Designing a nanobody against Rof

The target was the transcriptional antiterminator Rof from Burkholderiales: MTSKAAQYSPIGCEFHDRLEDLATVRRPAQIHYRDADGMPQQRTATISDVYSRGGAEYLTLRTGETLRLDQLVEVDGAKLADYQETRSRSDA

The starting nanobody, numbered sequentially along its chain, was: QVQLQESGGGLVQAGGSLRLSCAASGNFDSIFVMGWYRQAPGKERELVASITDNGITNYADSVKGRFTISRDNAKNTVYLQMNSLKPEDTAVYYCAATDKPIVIGEGPDPSNMDYWGQGTQVTVSS

In silico complex, binder last:
Amino acid sequence: MTSKAAQYSPIGCEFHDRLEDLATVRRPAQIHYRDADGMPQQRTATISDVYSRGGAEYLTLRTGETLRLDQLVEVDGAKLADYQETRSRSDA
Amino acid sequence: QVQLQESGGGLVQAGGSLRLSCAASGNFDSIFVMGWYRQAPGKERELVASITDNGITNYADSVKGRFTISRDNAKNTVYLQMNSLKPEDTAVYYCAATDKPIVIGEGPDPSNMDYWGQGTQVTVSS
């Protein structure tokens, strides 16, 4: 059974790289995420940094607001699930 | 546990400048956000400026271009340089900090700060 939504899983490297690229260019991105209650949310915001702290990975918005990367659903058109599925297909 | 000590408040004429200092002691490495908040008589405490441990600054619209927050890691100190002061800047200014990330949707609201200084009065006369 693959019901792992509540567990922390490392984000795929390509998705993480996309987040770092967004933080570098500093342009608004459309961020879809699940809040602490699991409810879907959407925010247009500028990512200012992506970093690790305390065994987890985070992004920080220009406002200083911070989201843990395992809360993400989609950022600027890139869906987290597609990157984890495409990593499976990579033949690597 | 973090302790905060403010200094630099006082009386100044409109158009003048002050620099507030906030020295942090204790478990400084745990601090995620530091900031300055102010409360004028009859008003709610409001954000003036904040700075995260990774250097992201945020300012209230009313102070942009006049106030600058900065951080001196060697001294564990955060500063607020206040230029072109106006009578409406009169308030008690508080240094605050938290060791928690600020959750999206909540912002650097005063209710999200865990540690507070005693406050320093800034009075701007016309």

All structures and changes in binding were computed, not measured.

1. The first change was I104F, in the nanobody's CDR3. The starting design, our parent, had no reliable placement on Rof, so the partners of I104 were unknown. The variant's predicted grip loosened, and the parent was kept. Phenylalanine traded a branched side chain for a larger, flat ring, but no trustworthy contacts explained the loss.

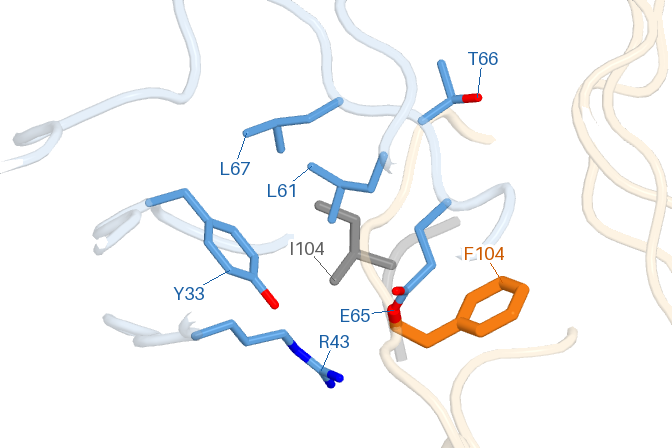
I104F, with the old side chain in gray, the new one in orange, and target residues Y33, R43, L61, E65, T66 and L67 in blue. Throughout, dashed lines are the polar contacts of just the one model drawn; some don't hold up in repeat predictions, and the text doesn't count them.

2. G107N gave a side chain to a CDR3 glycine with no known partners. Under this change, predicted affinity went down, and glycine stayed. The loop may have needed its flexibility, though the binding geometry remained uncertain.

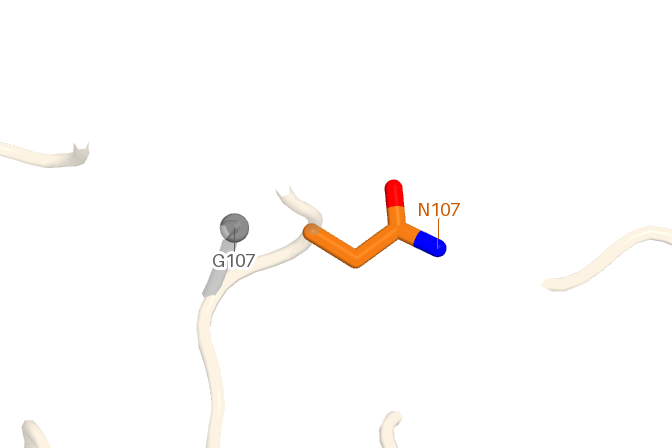
G107N, with the parent laid onto the new pose and no target residue near enough to draw.

3. In CDR1, F32Y added a hydroxyl to a ring whose contacts were likewise undefined. With F32Y, the modelled complex seemed more loosely bound, and the change was dropped. The polar tip may have been unwelcome, but no dependable structure showed why.

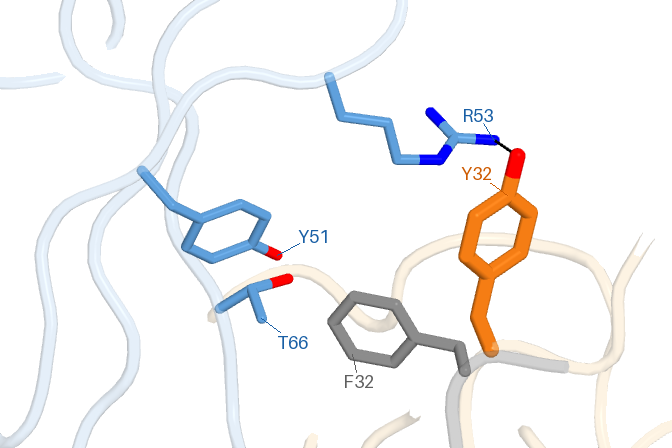
F32Y beside target residues Y51, R53 and T66.

4. In CDR2, I56L moved the branch point of a side chain with no assigned contacts. Set against the parent, this variant was a weaker predicted binder and was discarded. Its placement was unclear, but since the two residues are equal in size, shape may have mattered.

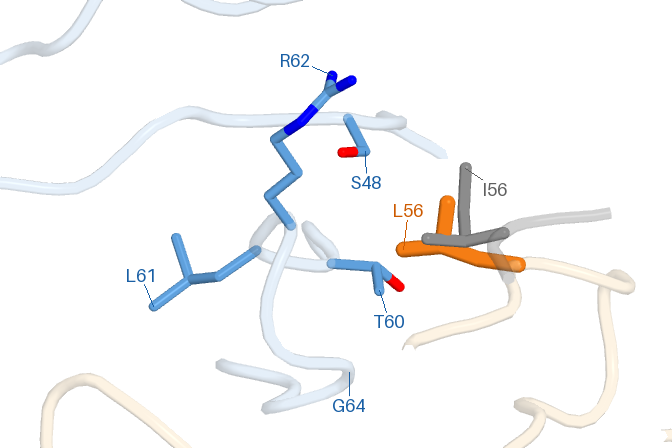
I56L beside target residues S48, T60, L61, R62 and G64.

5. F32L replaced the CDR1 ring, still without known partners, with an aliphatic side chain. The computed grip loosened, so phenylalanine remained. Hydrophobicity alone was apparently not enough, although the model could not settle where leucine sat.

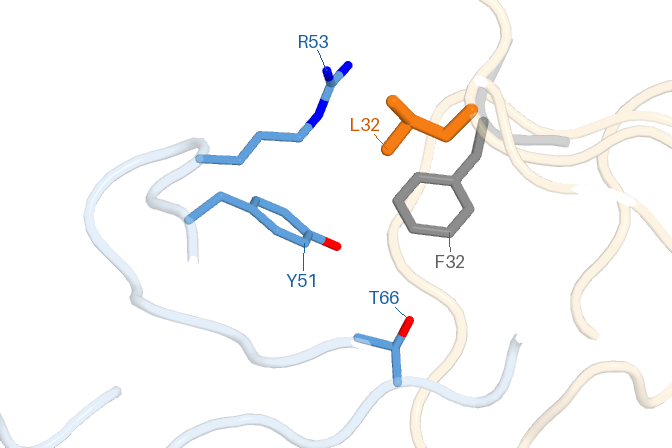
F32L beside target residues Y51, R53 and T66.

6. G105Y put a large aromatic group on another CDR3 glycine of uncertain surroundings. Expected affinity went down, and the parent stood. Crowding or lost backbone freedom could have been responsible, with no reliable contacts to distinguish them.

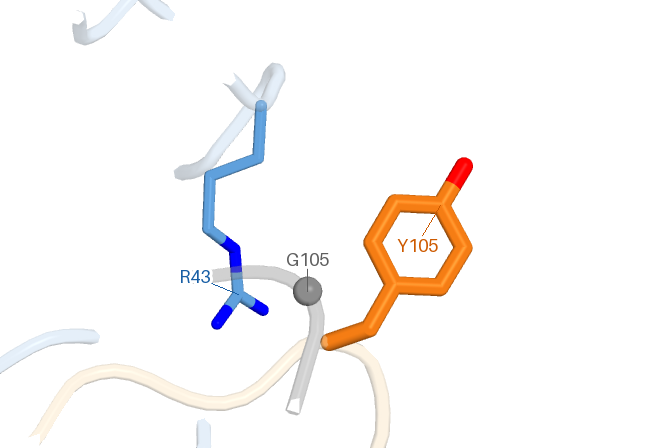
G105Y near target residue R43, with the parent laid onto the new pose.

7. F32N exchanged the CDR1 ring, its neighbours still unresolved, for a small polar amide. With F32N, the predicted complex seemed less tightly bound, and the change was set aside. Lost nonpolar surface was a possible cause, though the docking stayed doubtful.

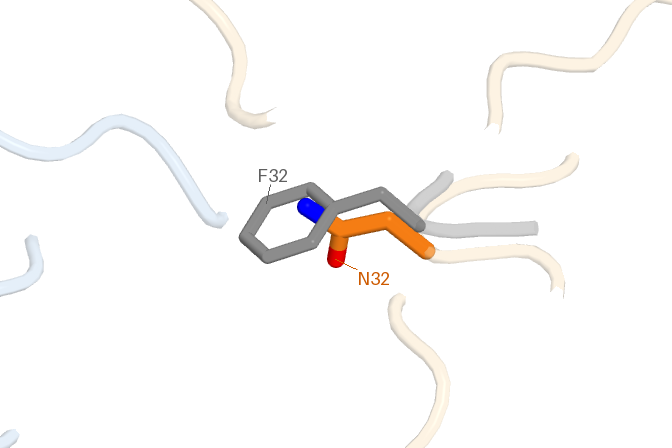
F32N, with the parent overlaid on the new pose and no target residue in drawing range.

8. N54S shortened a polar CDR2 residue that had no established partners. Compared with the parent, the variant was predicted to be a weaker binder, so asparagine stayed. Serine has less reach for hydrogen bonding, but the uncertain structure could not confirm that explanation.

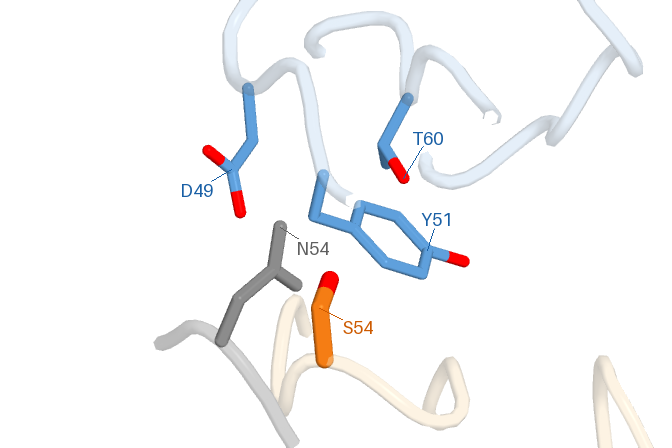
N54S beside target residues D49, Y51 and T60.

9. F32V put a short, branched side chain in place of the CDR1 phenylalanine, whose contacts were undetermined. The modelled grip loosened, and the parent was retained. No firm placement emerged, but the four substitutions together suggested a preference for a plain aromatic ring.

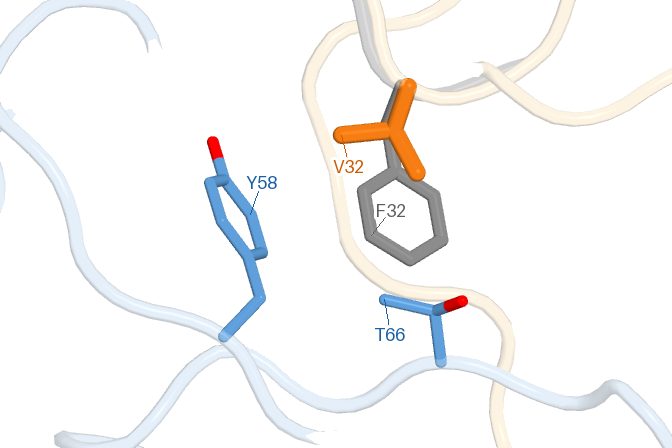
F32V near target residues Y58 and T66, with the parent laid onto the new pose.

10. I56V trimmed one carbon from the CDR2 isoleucine, again without known contacts. Under I56V, computed affinity went down, and isoleucine was kept. The geometry was still unreliable, but alongside I56L this hinted that both length and branching counted.

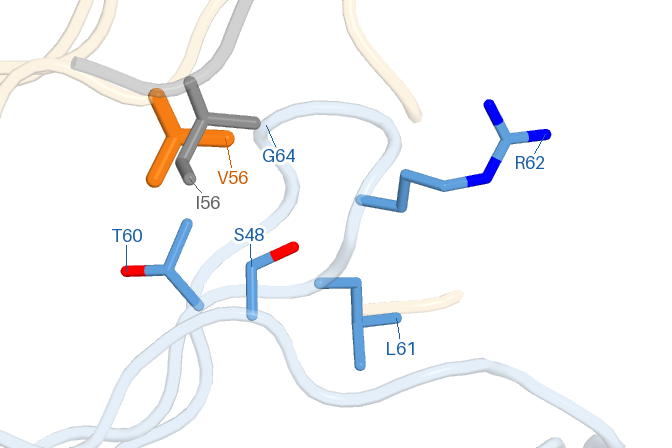
I56V beside target residues S48, T60, L61, R62 and G64.

11. I104P introduced proline at the CDR3 isoleucine, whose partners were unresolved. With I104P, the modelled complex seemed more tightly bound, and this variant became the parent. The nanobody now had a credible placement, with P104 resting against target residues Y33, R43, E65 and L67. Proline restricts the backbone, so it may have steadied the loop while fitting its compact ring against the tyrosine, the leucine and the carbon stems of the two charged residues.

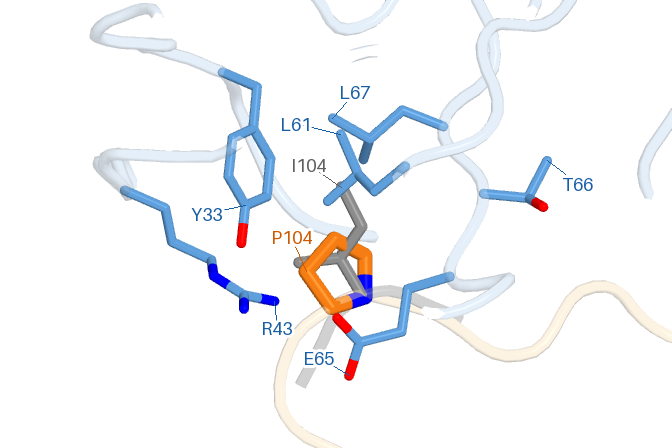
I104P among target residues Y33, R43, L61, E65, T66 and L67.

12. E106S removed a negative charge from CDR3, where the glutamate only grazed target E65. Set against the parent, the variant was a stronger predicted binder and was carried forward. Serine also just brushed E65, so relief of repulsion between two acids was a plausible reason. Elsewhere, the backbone of binder I31 gained a hydrogen bond to target R53, binder N58 settled against target T63, and binder S30 lost a hydrogen bond to R53. These distant shifts may also have contributed.

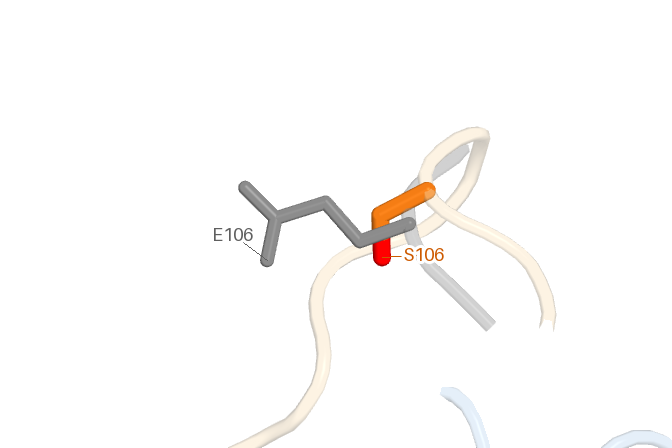
E106S, with no target residue close enough to draw.

13. D29S changed a CDR1 aspartate whose backbone hydrogen-bonded to target R53. The predicted grip neither tightened nor loosened appreciably, and the parent stayed. Serine made no lasting contact with Rof, which suggested that this particular backbone bond added little.

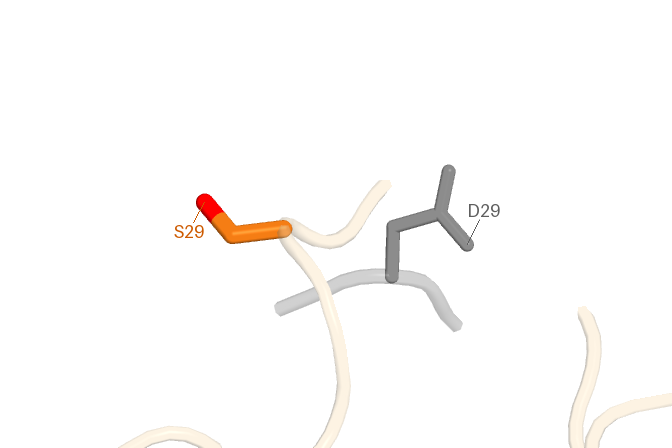
D29S, with the parent laid onto the new pose and no target residue near enough to show.

14. P108Y replaced a CDR3 proline that had no consistent contact with Rof. Under P108Y, predicted affinity went up, and the variant became the parent. The tyrosine formed a hydrogen bond to the backbone of target T63. Its long side chain and polar tip probably reached a partner that proline could not, although freeing the loop's backbone may have helped too.

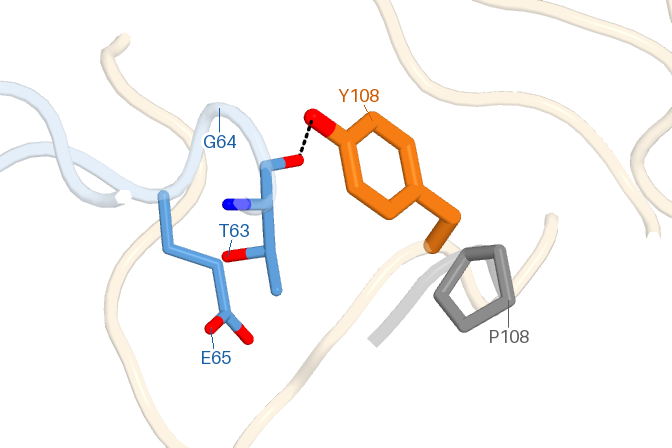
P108Y beside target residues T63, G64 and E65.

15. N54Y enlarged the CDR2 asparagine, which in this parent hydrogen-bonded to target D49 and T60 and lay against target Y51. With N54Y, the computed complex seemed far more loosely bound, and the change was rejected. Tyrosine pressed against all three residues and kept a bond to D49, but lost the one to T60. Binder N58 gained a hydrogen bond to the backbone of target T63, while the backbone of binder S30 lost its bond to target R53. Since the smaller serine had also fared worse, asparagine seemed well sized to bridge two polar partners.

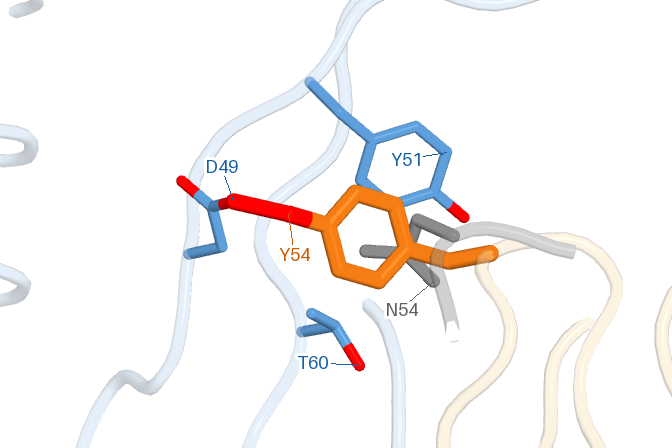
N54Y beside target residues D49, Y51 and T60.

16. P104I restored isoleucine in CDR3, where proline now nestled against target Y33, R43, L61, E65 and L67. Relative to the parent, this variant was a weaker binder in the predictions, so proline stayed. Isoleucine touched the same residues and added a hydrogen bond from its backbone to Y33, while binder I102 gained contact with target E65. The contacts therefore did not explain the loss. Proline's rigidity might, as both isoleucine and phenylalanine lack it.

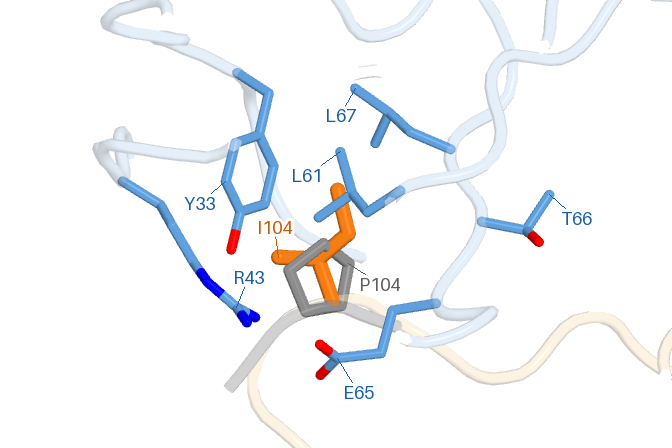
P104I among target residues Y33, R43, L61, E65, T66 and L67.

17. F32L was made in the current parent, where the CDR1 ring lay against target R53 and Y58. The variant's predicted grip loosened greatly, and phenylalanine was retained. Leucine only skimmed R53 and no longer reached Y58. The backbones of binder S30 and I31 lost their hydrogen bonds to R53, and binder D53 lost its bond to target Y51. The flat ring probably held the arginine in place for its other partners. Asparagine and valine also lack that face, while tyrosine's earlier loss suggested that an added hydroxyl fitted poorly.

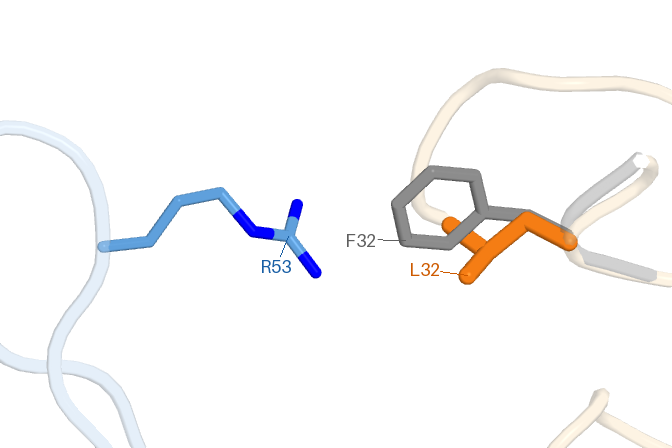
F32L near target residue R53, with the parent laid onto the new pose.

18. D29N neutralized the CDR1 aspartate, whose backbone was bonded to target R53. Under D29N, expected affinity held about steady, and the parent remained. Asparagine made only glancing contact with R53. As with serine, neither the charge nor the bond appeared essential.

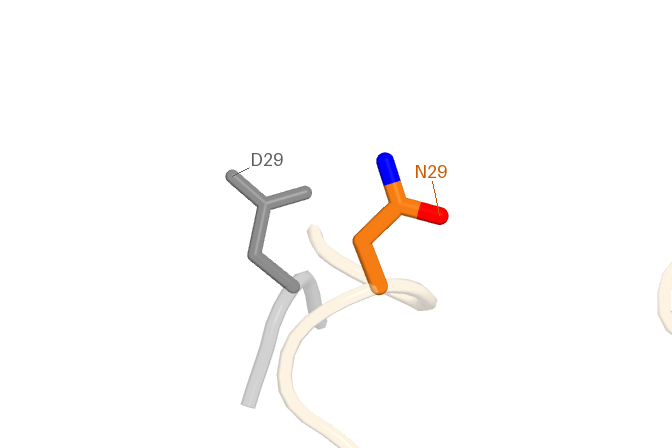
D29N, with no target residue within drawing range.

The best design overall carried I104P, E106S and P108Y. It was predicted to bind far better than the start, with moderate confidence in its modelled interface. Its sequence was: QVQLQESGGGLVQAGGSLRLSCAASGNFDSIFVMGWYRQAPGKERELVASITDNGITNYADSVKGRFTISRDNAKNTVYLQMNSLKPEDTAVYYCAATDKPIVPGSGYDPSNMDYWGQGTQVTVSS

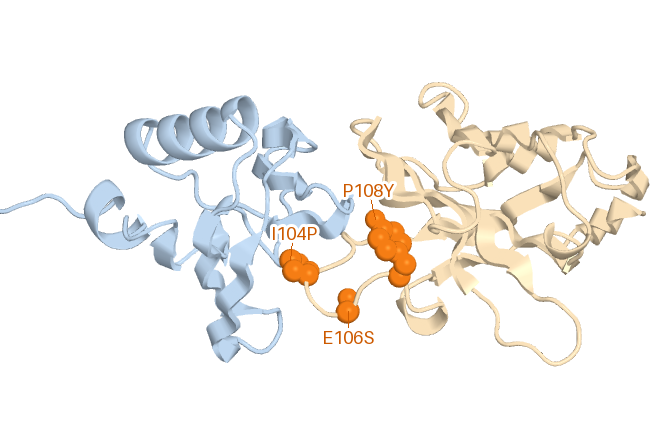
The whole final complex, with Rof in pale blue, the nanobody in pale orange and the side chains that differ from the start as orange spheres.

So what did Rof want from a binder? In CDR3, the predictions favored proline at 104 against target Y33, R43, L61, E65 and L67, a small neutral serine at 106 near target E65, and tyrosine at 108 reaching the backbone of target T63. Binder P101 lay against target T66, and binder I102 bonded to it backbone to backbone, though neither position was varied.

In CDR1, they favored phenylalanine at 32 against target R53 and Y58, with the neighbouring binder backbone bonding to that arginine. In CDR2, they favored asparagine at 54, bridging target D49 and T60, and isoleucine at 56, against target S48 and T60. Binder D53, never varied, supplied a salt bridge to target R53 and a hydrogen bond to target Y51.

Binder position 29 tolerated serine or asparagine. The changes most worth avoiding, by prediction, were leucine at 32 and bulky tyrosine at 54. Replacing the glycines at 105 and 107 was also disfavored, though only tested while the nanobody's placement was uncertain. Extra contacts alone did not ensure better predicted binding.